Client: The target is PqqD, the peptide chaperone of pyrroloquinoline quinone biosynthesis, from an unclassified Caballeronia. The site mixes charged side chains with aromatic and aliphatic ones, so a binder must cover greasy surface without burying unpaired charges. I'm starting from a nanobody, and both chains are numbered sequentially.

Target: MNIPMARARPRLRAPFRIEWDAYRRTVAIVHPLGRAELNRSAGEILSLCDGTRALDDIIDALEARFHATGLAADVSRFIDEARSRGWLD

Starting nanobody: QVQLVETGGGLVQPGGSLKLSCAASGSIPSNFLLGWYRQAPGKQRELVATMLGDRATISEDSVKGRFTISRDNAKNTVYLQMNSLKPEDTAVYYCNANSISSPDVDYWGQGTQVTVSS

Here is the predicted structure of the unmutated complex.
Amino acid sequence: MNIPMARARPRLRAPFRIEWDAYRRTVAIVHPLGRAELNRSAGEILSLCDGTRALDDIIDALEARFHATGLAADVSRFIDEARSRGWLD
Amino acid sequence: QVQLVETGGGLVQPGGSLKLSCAASGSIPSNFLLGWYRQAPGKQRELVATMLGDRATISEDSVKGRFTISRDNAKNTVYLQMNSLKPEDTAVYYCNANSISSPDVDYWGQGTQVTVSS
């Protein structure tokens, strides 16, 4: 069975969570054993990774937010990177 | 590693204009999200304008119609055109560039002061 359907709805893996610091406009991914600062783009993308959106829907949402087209490759690369780091299912 | 340096701040009267520049030490790829932020003393840092690479721009509601982000790729420079300035625009202005595909790639300048006063 090809598992692209299991990856079609990216979901932040528990117990990771995203913390936004509105005062500094900074973002971090947080785990009980540590944290790492992320850029704004990562925060925006990971906030859409709640298991309810297919990858194409995530791309469409970001393109709408930024009034842009052609984000598929960049968003897919981010998702691959986030999965390789163990952040996403 | 890209370094960002803001210039163009200063003292201006209400109703005046300024154009801020953010010089990058290297080219900024088209898959970077660009932004101008501002922070007044004791207040939260707030986004004022953003653009994705060399695509369409978005100005936040607090400055919509008055501030416009743009870039010149030949000069590796990002701009913020500020018109109809008001005293409440007084703040340190920061430039940011961050990668959509690489979550750790995040560049900030040191800021430039804008003061709007009679």
């Amino acid at each position: 069975m090809n598992i692209p359907m299991a990856r079609a709805r990216p979901r932040l893996r528990a117990p990771f969570r995203i913390e936004w610091d509105a005062y500094r406009r900074t973002v971090a991914i947080v785990h009980p054993l540590g944290r790492a600062e992320l850029n704004r783009s990562a925060g925006e993308i990971l906030s859409l990774c709640d298991g309810t959106r297919a990858l194409d829907d995530i791309i469409d949402a970001l393109e709408a937010r930024f009034h842009a087209t052609g984000l598929a490759a960049d968003v897919s690369r981010f998702i691959d990177e986030a999965r390789s780091r163990g952040w996403l299912d | 590693q890209v370094q960002l340096v803001e210039t163009g701040g200063g003292l201006v009267q209400p109703g005046g204009s300024l154009k801020l520049s953010c010089a990058a030490s290297g080219s900024i790829p088209s898959n970077f999200l660009l932004g101008w932020y501002r922070q007044a003393p004791g207040k939260q840092r707030e986004l004022v304008a953003t653009m994705l690479g060399d695509r369409a721009t978005i100005s936040e509601d607090s400055v919509k119609g008055r501030f416009t982000i743009s870039r010149d790729n030949a000069k590796n420079t990002v701009y913020l055109q500020m018109n109809s300035l008001k005293p409440e625009d007084t703040a340190v202005y920061y430039c940011n560039a961050n990668s959509i595909s690489s979550p750790d790639v995040d560049y900030w300048g040191q800021g430039t002061q804008v003061t709007v006063s009679s």

Consultant: Every structure and binding outcome here is computed rather than measured. Each variant is built on, and compared with, the best design so far, the incumbent.

Client: Is the variant with R55P, P103L and D104G going to bind the target worse?

Consultant: Yes, far worse by prediction, with no reliable pose. In the incumbent's CDR3, P103 lies against target F78, E81 and W87, and D104 forms a salt bridge with target R85, while R55 in CDR2 only grazes the target. Any of these changes could be responsible.

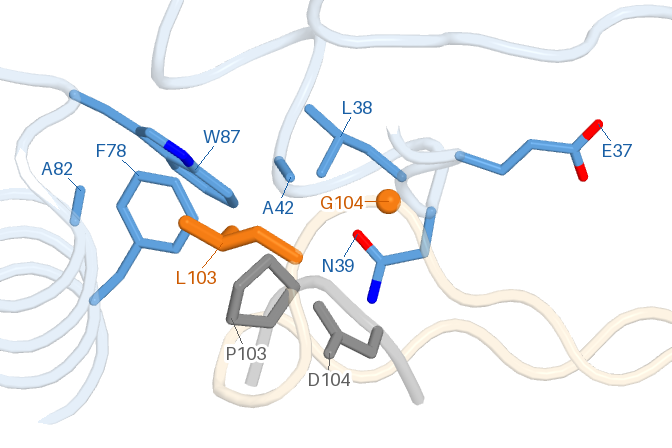
P103L and D104G overlaid on the earlier pose near target N39, F78 and W87, with old side chains gray, new ones orange and target residues blue. Throughout, dashed lines are the polar contacts of just the one model drawn; the text follows the consensus of the predictions, so the two can differ.

Client: I'm tempted to drop the T50L, R55K and P103L variant. Would I miss a better binder?

Consultant: No, drop it; predicted binding falls steeply and the pose is uncertain. Besides replacing the proline, it puts leucine, which cannot hydrogen-bond through its side chain, where T50 in CDR2 bonds to target R40. The effects can't be separated.

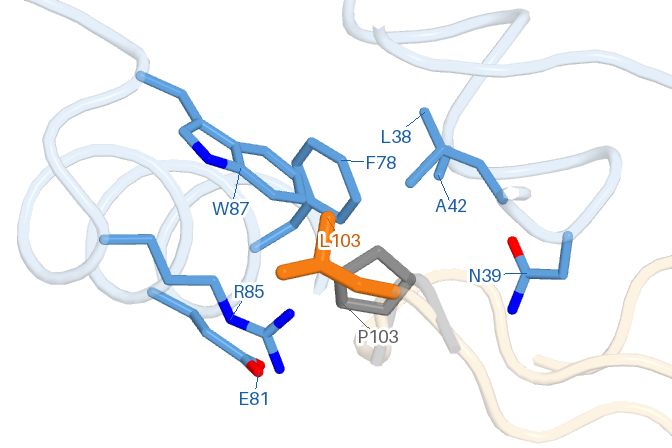
P103L with target N39, F78, E81 and W87.

Client: What's your verdict on I58Y with S102T: help, hindrance or neither?

Consultant: A large predicted hindrance, without a dependable pose. I58 in CDR2 rests on target F66 and H67, and the S102 backbone bonds to target N39. Either a bulkier ring or a branched threonine might disturb that fit.

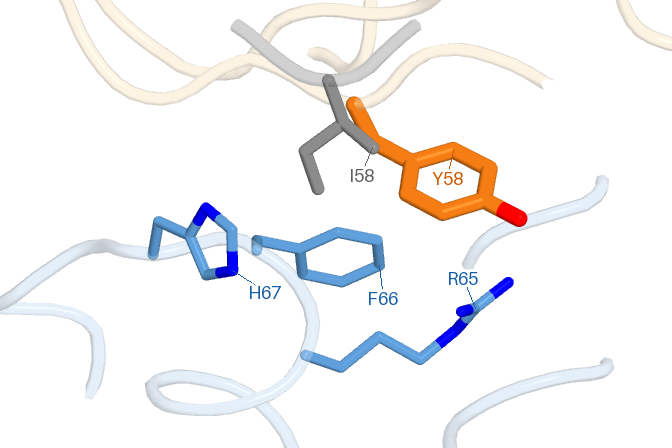
I58Y overlaid on the earlier pose, beside target R65, F66 and H67.

Client: Can I order P103R without worrying about losing binding?

Consultant: No, binding likely drops sharply, and the model cannot place this variant. Proline sits against target F78 and W87, its backbone bonded to that of target N39. I infer that this spot favors a compact, nonpolar ring that stiffens the loop.

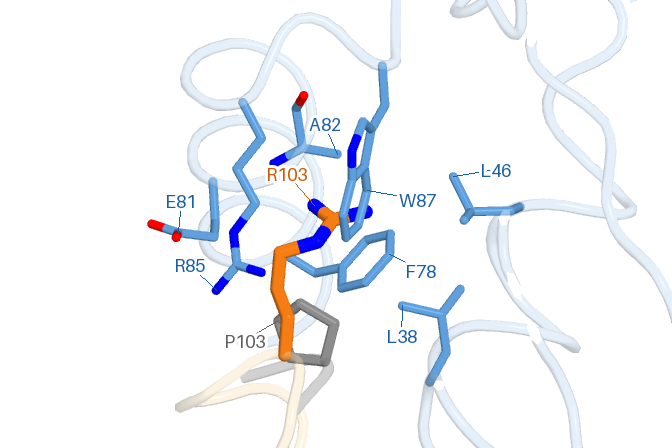
P103R overlaid on the earlier pose, among target F78, E81, R85 and W87.

Client: Would L33R hurt how this binder sticks?

Consultant: No, it's predicted to help, and it becomes the incumbent. Leucine in CDR1 touches target R40 and F66. Arginine keeps the F66 contact and adds a hydrogen bond to target S41 and a salt bridge with target E44, which probably explains the gain.

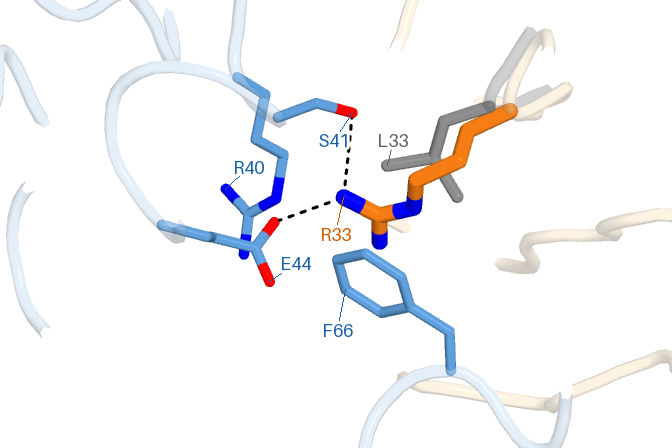
L33R with target R40, S41, E44 and F66.

Client: What is the expected affinity change for R33N with I100S?

Consultant: A large decrease, with no trustworthy pose. Asparagine cannot keep the salt bridge to target E44, and serine offers less surface where I100 in CDR3 leans on target D74. Either loss could matter.

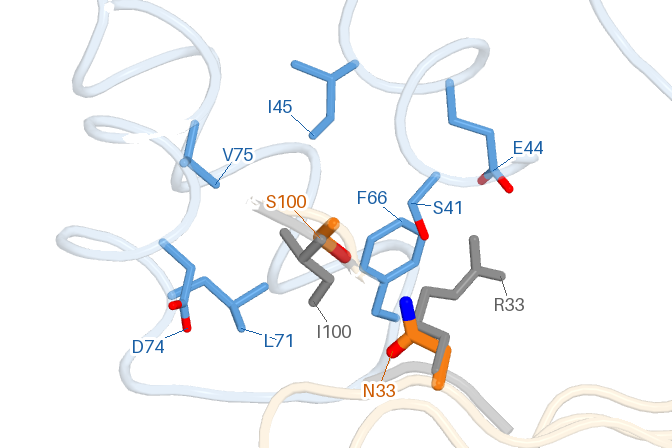
I100S and R33N overlaid on the earlier pose, near target E44, F66 and D74.

Client: Will the S102H variant bind worse?

Consultant: Yes, much worse in the model. The backbone bond to target N39 fades to a faint touch, and framework Q39 and R45 lose their bonds to the backbone of target Y23. That suggests the whole nanobody shifts, though the contacts don't show why.

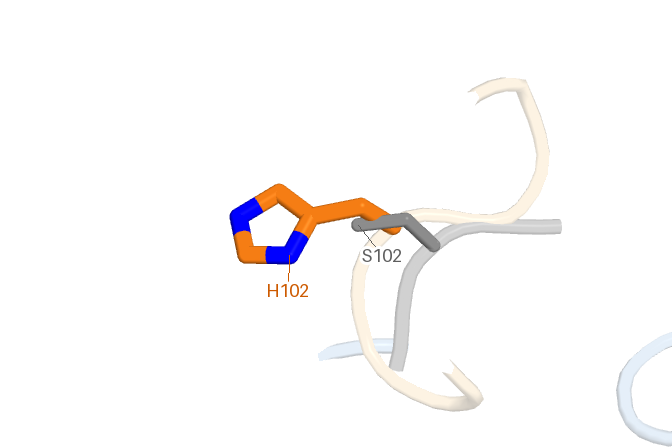
S102H, with no target residue close enough to draw.

Client: If I drop S101H, would I miss a better binder?

Consultant: No, predicted binding declines severely, and no convincing pose emerges. This CDR3 serine sits against target D74, where a histidine ring may be too large.

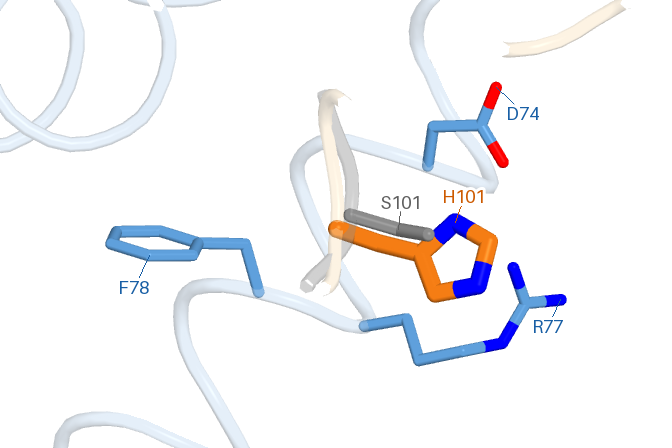
S101H with target D74, R77 and F78.

Client: Is R55K alone a help, a hindrance or neither?

Consultant: Neither, by prediction, so the incumbent stays. Arginine skims target H67, and lysine settles against it with the same charge, apparently to little effect.

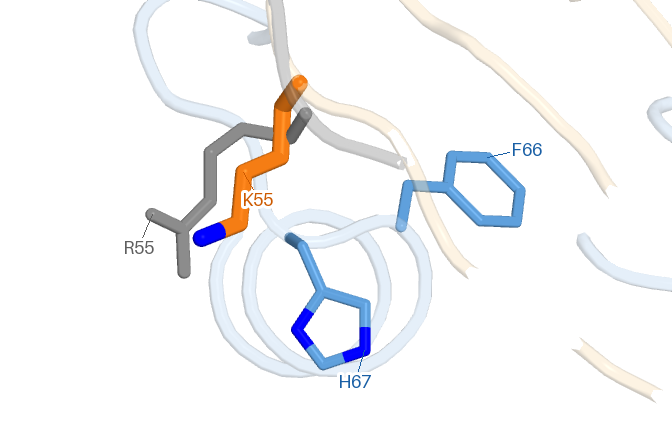
R55K beside target F66 and H67.

Client: Can I order N98Y without losing binding?

Consultant: No, expect a steep drop; the pose is unresolved. N98 in CDR3 touches target N39 and hydrogen-bonds to the backbone and side chain of target S41. A large, rigid tyrosine probably can't reproduce that geometry.

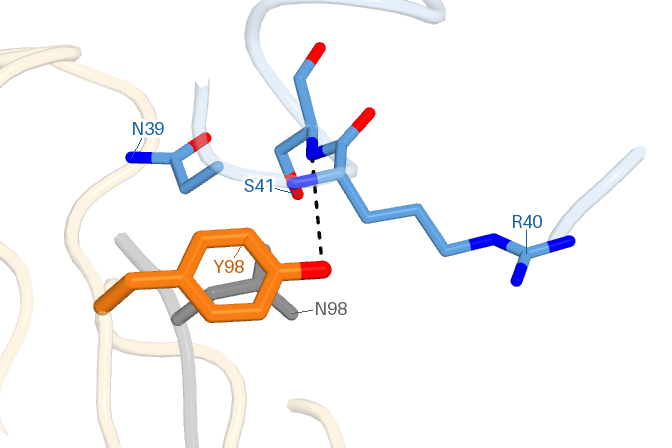
N98Y with target N39, R40 and S41.

Client: Would N98V with P103F hurt?

Consultant: Yes, it's predicted to hurt badly, leaving no credible pose. Valine lacks the amide that bonds to target S41, and phenylalanine replaces the proline against target F78. Both are plausible causes.

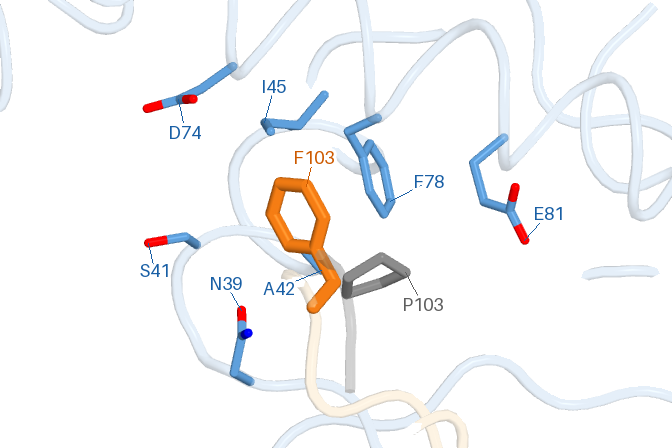
P103F with target N39, F78 and E81.

Client: What affinity change do you expect from T57H with N98E?

Consultant: An increase, making this the incumbent. T57 in CDR2 only brushes target H67, whereas histidine lies against it and hydrogen-bonds to it. E98 keeps the bonds to target S41 and adds a salt bridge and a backbone bond to target R40, which binder D106 and W108 now engage too. Binder R33 loses its links to target S41 and E44. Both changes look useful, but neither is tested alone.

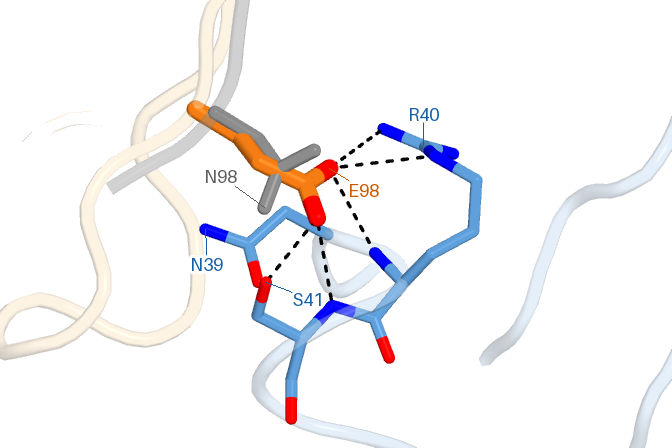
N98E with target N39, R40 and S41.

Client: Is the variant with R33T and L52M going to bind worse?

Consultant: Yes, it's predicted to be weaker. R33 and L52, in CDR2, both cover target F66, and neither replacement does. Methionine keeps only target L71, and binder D106 loses its salt bridge to target R40. Uncovering F66 may contribute.

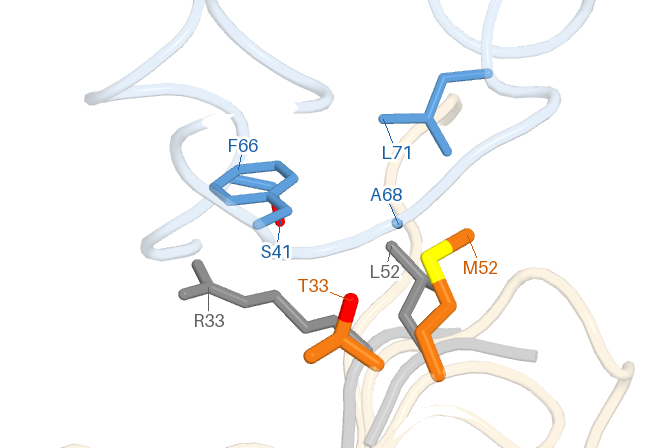
L52M and R33T with target S41, F66, A68 and L71.

Client: Would dropping S101A mean missing a better binder?

Consultant: No, modelled binding is about the same, so the incumbent stands. Alanine keeps the contact with target D74 and also touches target R77. Given the histidine result, small size seems to matter more than the hydroxyl.

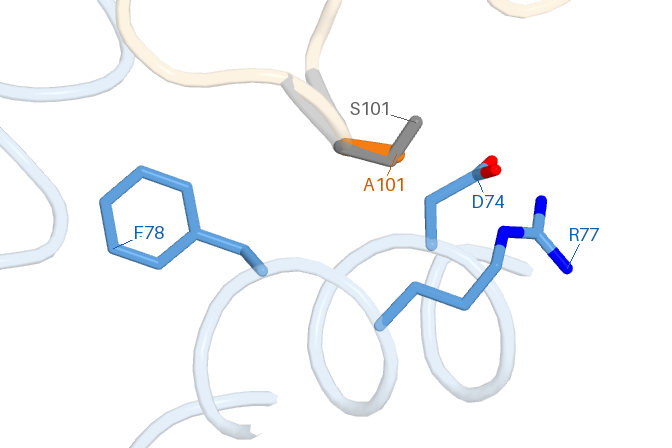
S101A with target D74, R77 and F78.

Client: What's your verdict on L52I, R55K and S101A together?

Consultant: A predicted help, and all three carry forward. Isoleucine keeps target F66 and A68 but leaves L71, lysine turns a glancing contact with target A68 into a closer one, and alanine adds target R77. R55K and S101A were each neutral on earlier incumbents, which hints at L52I, but the combination may be what counts.

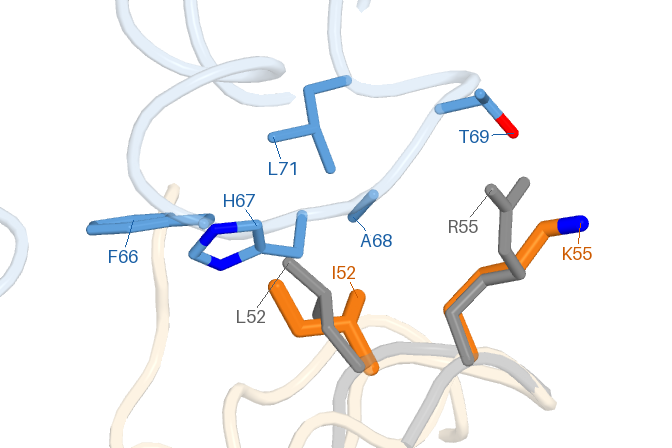
L52I and R55K with target F66, H67, A68 and L71.

Client: Can I safely order E98K with V105I?

Consultant: No, predicted binding plunges and the pose is in doubt. Lysine puts a positive charge where E98 pairs with target R40, so repulsion is plausible. But the backbone of V105 in CDR3 bonds to target N39, and that change may contribute too.

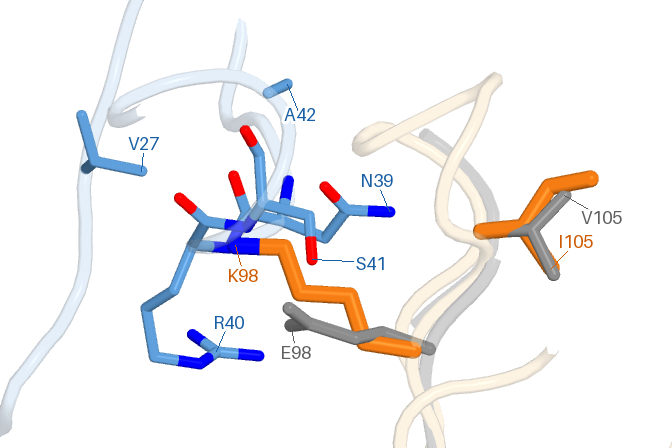
E98K and V105I overlaid on the earlier pose, near target N39, R40 and S41.

Client: Would N31R hurt?

Consultant: No, likely no real effect, and it isn't kept. In CDR1, a hydrogen bond to target D74 gives way to a salt bridge with it and a bond to the backbone of target G70, while binder K55 leaves target A68. These shifts may cancel.

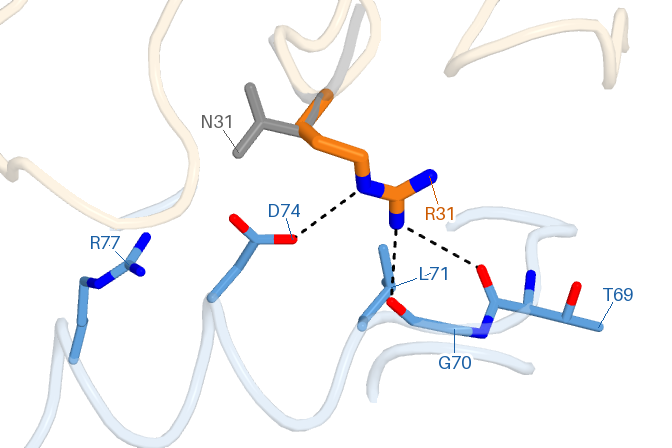
N31R with target G70, D74 and R77.

Client: What is the expected affinity change for S102K?

Consultant: None to speak of, so the incumbent remains. The backbone bond to target N39 survives, though binder I100 leaves target F66. Since lysine is tolerated, size alone seems unlikely to explain the earlier histidine result.

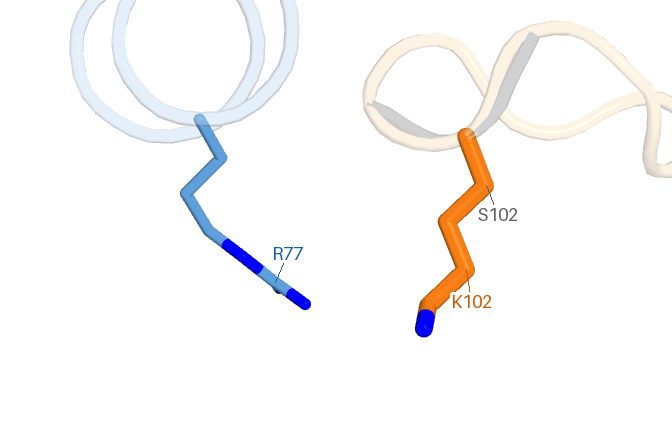
S102K near target R77.

Client: Which design comes out best?

Consultant: The one carrying L33R, L52I, R55K, T57H, N98E and S101A. It is predicted to bind far better than the start, with a confidently modelled interface.

Final nanobody: QVQLVETGGGLVQPGGSLKLSCAASGSIPSNFRLGWYRQAPGKQRELVATMIGDKAHISEDSVKGRFTISRDNAKNTVYLQMNSLKPEDTAVYYCNAESIASPDVDYWGQGTQVTVSS

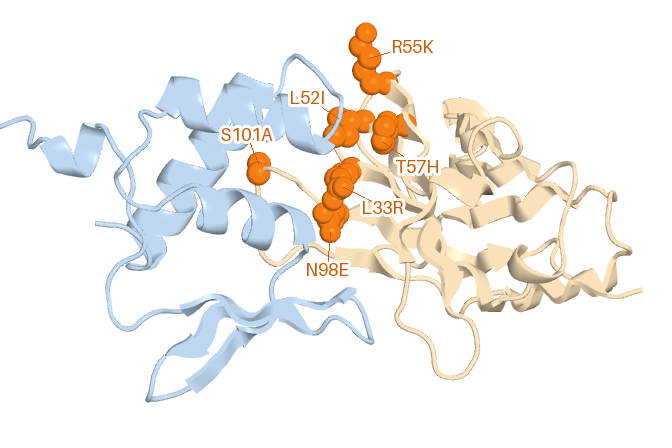
The whole final complex, target pale blue and binder pale orange, with side chains that differ from the start as orange spheres.

Client: So what does this target want from a binder?

Consultant: The predictions favor a CDR3 whose backbone bonds to target N39 from positions 99, 102, 103 and 105, with proline at 103 against target F78 and W87 and a small residue at 101. They favor acidic side chains facing the target's arginines: E98 and D106 at R40, and D104 at R85.

Target F66 appears to want nonpolar cover, supplied by binder I52, I100 and the stem of R33. Binder H57 offers target H67 a hydrogen bond, and the framework holds target Y23 to R25. Binder position 31 accepts asparagine or arginine, 55 arginine or lysine, and 102 serine or lysine.

The predictions argue against arginine at 103, tyrosine at 98 and histidine at 101 or 102. Other replacements for P103, and lysine at 98, are also suspect, though they appear only alongside other changes.